Mutating a minibinder against staphylococcal TRAP

The starting design is an 82-residue helical minibinder that rests its second and third helices against a mostly helical surface of the signal transduction protein TRAP from Staphylococcus. The structures and binding effects described here may be plausible, but all are computed and none is measured.

Target sequence: MITVIAKTNVNDMNYDKYISLTGQLVVASQAEENNVSYEHYENTSIPNAFVFVEQWKDRAALNAHVEADHFKVYWKEITQLCINEPTIQMFEDSDEISYE

Starting design: SLLTPEQEREAYRLLRRVLREELGGKEKPAEKLSELFAYQAANGNWELIEIVVRDFAPDASPEQMARLREAADEVREMARQN

Here is the predicted structure of the unmutated complex.
Amino acid sequence: MITVIAKTNVNDMNYDKYISLTGQLVVASQAEENNVSYEHYENTSIPNAFVFVEQWKDRAALNAHVEADHFKVYWKEITQLCINEPTIQMFEDSDEISYE
Amino acid sequence: SLLTPEQEREAYRLLRRVLREELGGKEKPAEKLSELFAYQAANGNWELIEIVVRDFAPDASPEQMARLREAADEVREMARQN
Repeated sequence: MITVIAKTNVNDMNYDKYISLTGQLVVASQAEENNVSYEHYENTSIPNAFVFVEQWKDRAALNAHVEADHFKVYWKEITQLCINEPTIQMFEDSDEISYE
Repeated sequence: SLLTPEQEREAYRLLRRVLREELGGKEKPAEKLSELFAYQAANGNWELIEIVVRDFAPDASPEQMARLREAADEVREMARQN
């Protein structure tokens, strides 16, 4: 299991285009066979700050995603709308735990 | 949205049928991509549809791509009527 946390900050002028492009990337990414989950959230306290929360079956699944032409097209356009470089964190072997 | 709710349902059904066949009967990608392609087709964005479908069906025949193009063109025509 690979978990990805990607954080973005977007210029106000680009908000609508950013929401449209990221919505499309989310749907395309969820269509990938070995995607476990792929979500995009807006920070309710910090304007135009967002996070992608992704889970992939393994490193091969994540590699297939980042090498896909649809990812490259969307990500290039999305990053051009950001005010700074996105921060990306990747974690391997993170298992879900339960509280009782 | 460039489509009415009824047109959106028709676009999903049309695109899902074509995509299910082209994606080897896989239900999840056919459903997800039909949502994306309904939006893209309504906006006339065939080039992006082609990029995405080739990632999921790299061996799609010219005939399969033509059928998808015809479905996308029908969805664009729905949008133009609004």

On binder helix 2, K32, L33, L36, Y39 and Q40 lie along the target stretch from S20 to A31. On helix 3, L48, I51, V52 and D55 meet the target between A68 and Y74, while binder F56 bridges the two stretches. Binder K26 forms a salt bridge with target E33. Each round mutates the parent sequence, meaning the best design so far.

Q: In round 1, what does D55T in helix 3 do?

A: Predicted affinity decreases sharply. The aspartate packs against target A68, D69 and H70, and hydrogen bonds to the backbone of the last two and to the H70 side chain. Threonine yields no reliable bound model, probably because its lone hydroxyl cannot reproduce that network.

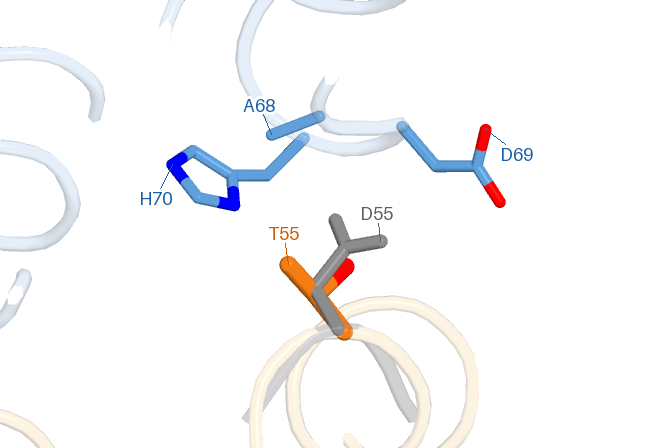
D55T beside target A68, D69 and H70, with the old side chain gray, the new one orange and target residues blue. In every panel, a dashed line is a polar contact in that particular model; the discussion ignores those that don't recur across predictions.

Q: How does D55Q fare in round 2?

A: There is again a large decrease in predicted affinity, and the binder cannot be placed with confidence. Glutamine removes a negative charge near target D69, but any relief seems outweighed by losing aspartate's hydrogen-bond geometry.

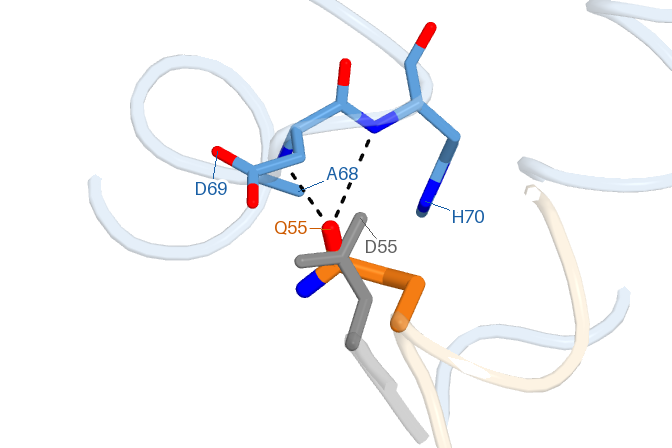
D55Q with target A68, D69 and H70.

Q: Round 3 makes E74R in helix 4. What follows?

A: Predicted affinity increases, and E74R enters the parent sequence. Neither side chain touches the target consistently. Binder I51 gains packing against target H70, but the contacts do not show how the distant charge reversal helps.

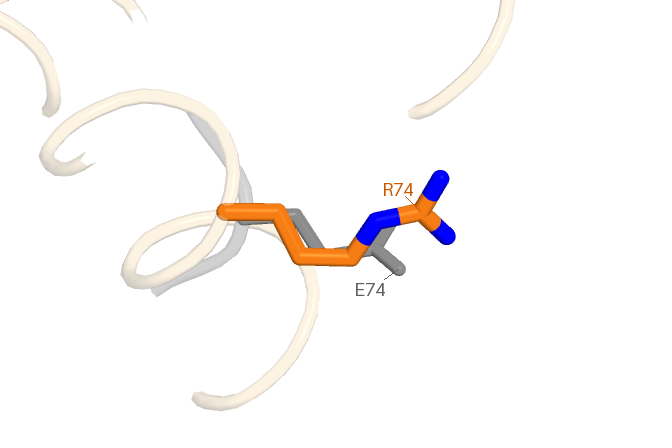
E74R, with no target residue near enough to draw.

Q: What comes of L23F in helix 1 in round 4?

A: It greatly decreases predicted affinity. Neither residue has a lasting target contact, so the interface offers no explanation. The larger ring may disturb the binder's own packing.

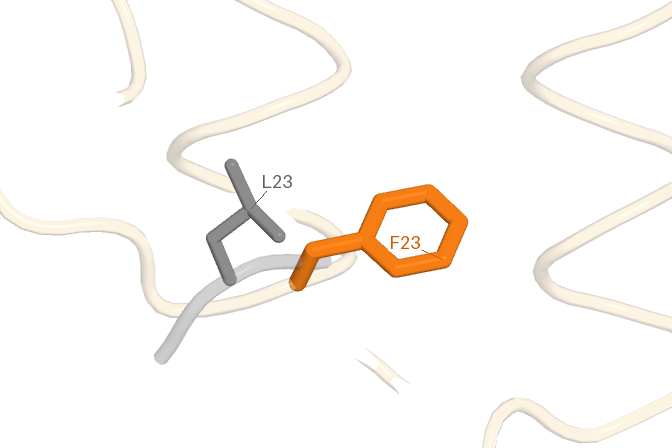
L23F, with no target residue in drawing range.

Q: Round 5 tries Y39F/F56Y, in helices 2 and 3. What happens?

A: Predicted affinity decreases steeply, leaving no dependable pose. In the parent sequence, Y39 hydrogen bonds to target S20 and packs against Q24, while binder F56 lies against target A31, E32 and H70. One ring loses a hydroxyl and the other gains one, and this round alone cannot separate their effects.

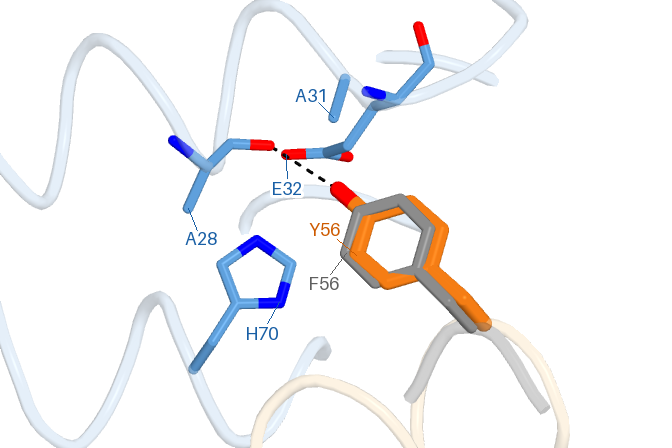
F56Y among target A28, A31, E32 and H70.

Q: What is the effect of I51Y in helix 3 in round 6?

A: The result is a large decrease in predicted affinity. Isoleucine fits against target D69, H70 and V73. With tyrosine the placement becomes uncertain, suggesting that this spot cannot accommodate a long aromatic side chain.

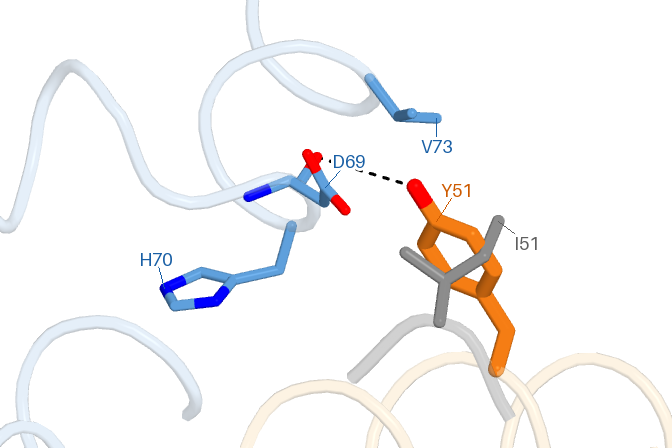
I51Y beside target D69, H70 and V73.

Q: How does E35Q/Y39F, both in helix 2, do in round 7?

A: Predicted affinity increases, and both mutations are kept. F39 still packs against target Q24 but gives up the hydrogen bond to S20, which therefore appears dispensable. Binder position 35 loses a charge and has no steady target partner before or after. Neither mutation can be credited alone.

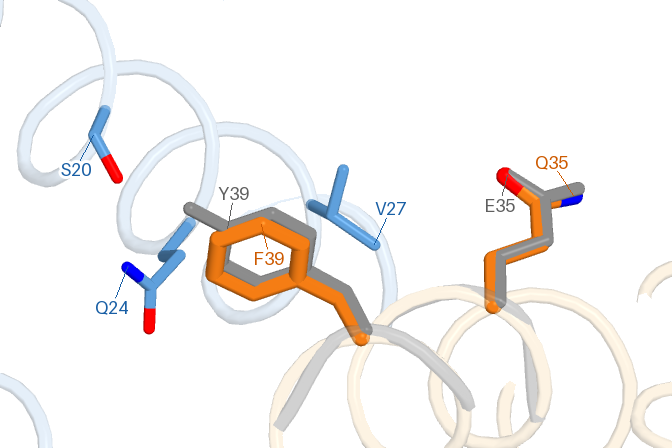
E35Q/Y39F with target S20, Q24 and V27.

Q: Round 8 makes F56Y by itself. What results?

A: Predicted affinity decreases sharply. Tyrosine keeps the packing against target A31, E32 and H70 and even adds hydrogen bonds to the backbone of target A28 and E32. The contacts alone do not explain the loss, though burying a hydroxyl may cost more than those bonds repay. F56Y is thus a likely contributor to the round 5 result.

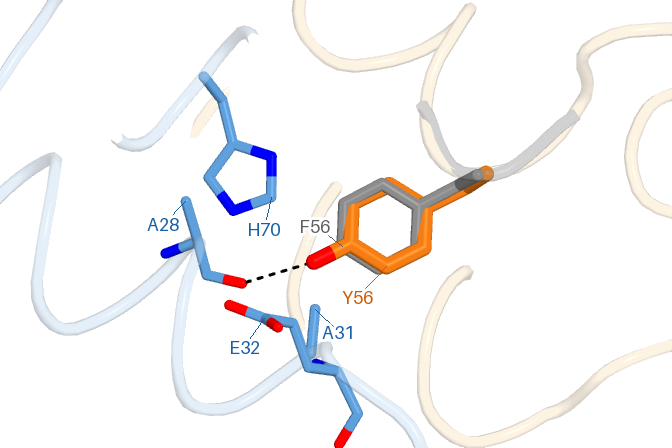
F56Y with target A28, A31, E32 and H70.

Q: What does K32R/Q40M in helix 2 do in round 9?

A: The pair greatly decreases predicted affinity. Arginine retains lysine's hydrogen bond to target Q30 and its packing against Q30 and A31, but loses V27. Methionine only grazes target Q24 and Y74, both now hydrogen-bond partners of the parent's Q40. Binder L48 regains a lapsed contact with target Y74. Either mutation could be responsible for the decrease.

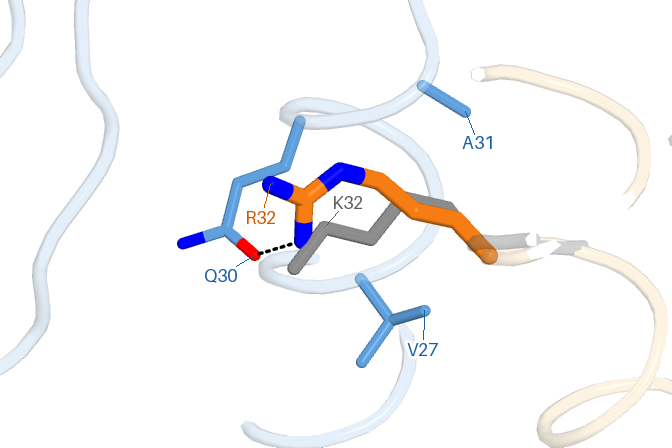
K32R beside target V27, Q30 and A31.

Q: Round 10 puts P29A early in helix 2. What happens?

A: Predicted affinity is essentially unchanged, so the parent sequence keeps proline. Both residues merely brush target A31, which suggests little is at stake in this swap.

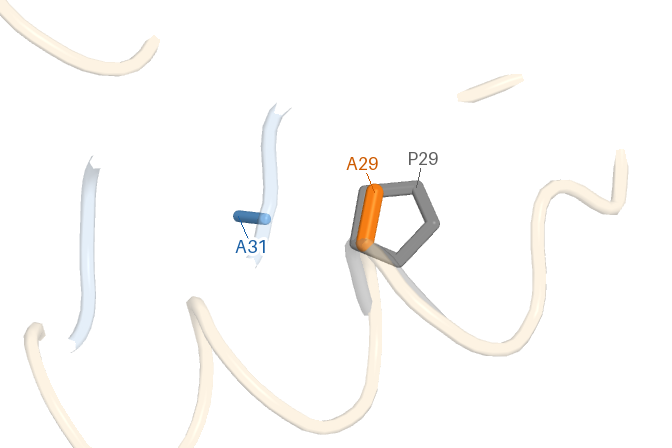
P29A next to target A31.

Q: How does V52L in helix 3 fare in round 11?

A: Predicted affinity decreases. Leucine still packs against target H70, and binder L48 picks up target Y74. However, binder K32 loses target V27, binder I51 loses target V73, and binder Q40 no longer hydrogen bonds to target Y74. The extra bulk may shift the helices out of their fit.

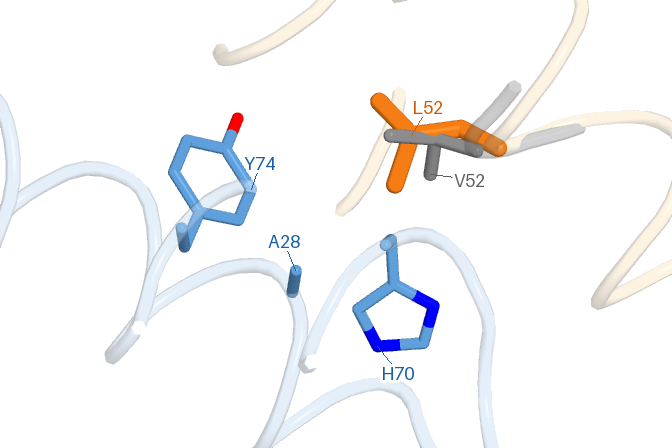
V52L among target A28, H70 and Y74.

Q: Round 12 makes G25L in the loop after helix 1. What follows?

A: Predicted affinity increases, and G25L is carried forward. Neither residue holds a contact with the target, so the cause is unclear. Replacing flexible glycine might steady the loop.

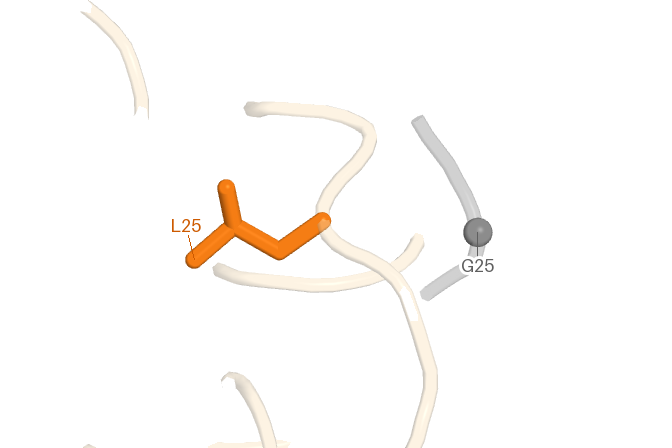
G25L, with the old binder overlaid on the new pose and no target residue close enough to draw.

Q: What does L23F do in this new parent sequence, in round 13?

A: Once more, predicted affinity decreases steeply. The position still lacks a steady target contact, and the loss comes despite binder K28 gaining a hydrogen bond to the backbone of target Q30. A problem within the binder remains a plausible cause.

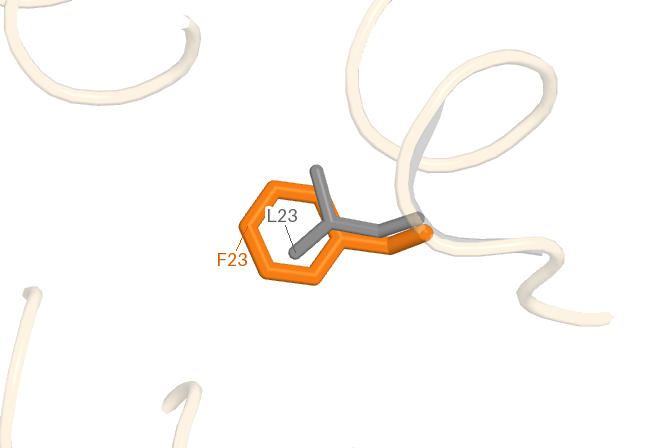
L23F, with no target residue near enough to show.

Q: Round 14 tries Q40L in helix 2. What is the outcome?

A: It increases predicted affinity and joins the parent sequence. Leucine gives up the hydrogen bonds to target Q24 and Y74 and touches them only lightly, while binder L48 gains packing against Y74. A nonpolar neighbour may suit that target ring. Methionine gives similar contacts in round 9, so that loss may stem from K32R or from methionine's different shape.

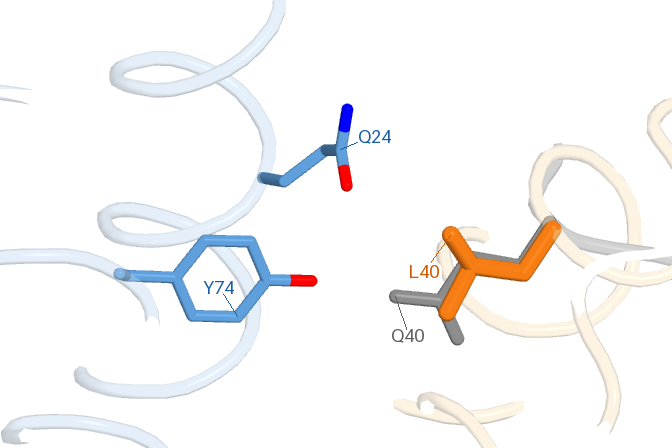
Q40L with target Q24 and Y74.

Q: What comes of L36F/D55R, in helices 2 and 3, in round 15?

A: Predicted affinity decreases greatly, and no trustworthy pose emerges. Binder L36 packs against target Q24 and A28, where phenylalanine may be too bulky. Arginine could in principle attract target D69, but it cannot accept hydrogen bonds as D55 does. The two effects are not separated.

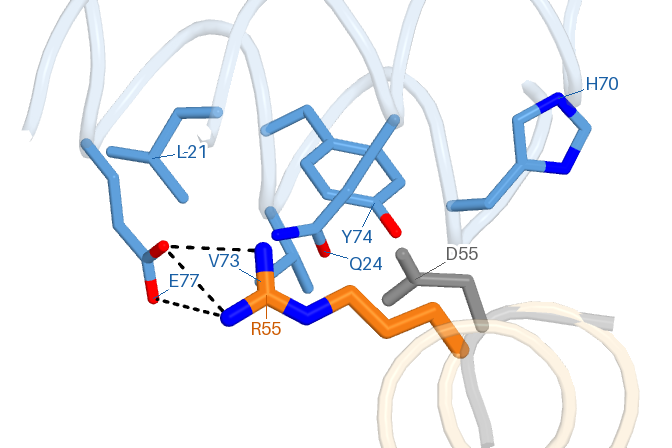
D55R, with the old binder overlaid on the new pose, near target L21, Q24, H70, V73, Y74 and E77.

Q: In round 16, how does L36K fare?

A: A sharp decrease in predicted affinity follows, again without a reliable bound model. Lysine would put a charge where leucine lies against target Q24 and A28, probably with nothing to compensate for its burial.

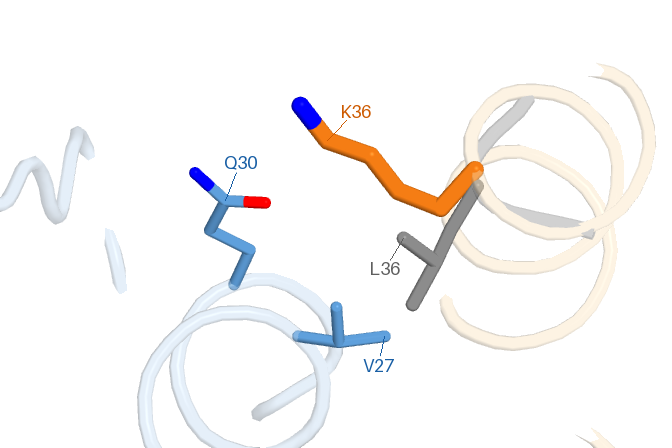
L36K, with the old binder overlaid on the new pose, near target V27 and Q30.

The best design overall comes from round 14 and carries G25L/E35Q/Y39F/Q40L/E74R. Its predicted affinity is far higher than that of the starting design, and its interface is modelled with confidence.

Final design: SLLTPEQEREAYRLLRRVLREELGLKEKPAEKLSQLFAFLAANGNWELIEIVVRDFAPDASPEQMARLREAADRVREMARQN

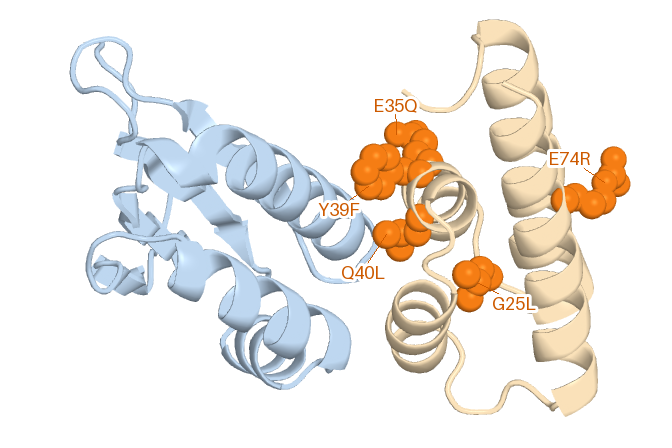
The final complex, with the target pale blue, the binder pale orange and side chains that differ from the start as orange spheres.

Against this surface of TRAP, the predictions favor an aspartate at binder position 55, hydrogen bonded to target D69 and H70, beside closely fitted nonpolar side chains. Binder I51 and V52 cover target D69, H70 and V73, binder F56 spans target A31, E32 and H70, and binder L36 meets target Q24 and A28. Phenylalanine suffices at binder position 39, and leucine is favored at 40, with L48 against target Y74. Binder K26 and K32 keep polar links to target E33 and Q30, respectively.

The predictions argue against replacing binder D55, enlarging positions 51 or 52, adding a hydroxyl at 56 or placing lysine at 36. Away from the interface, they favor binder L25 and R74 and disfavor phenylalanine at 23.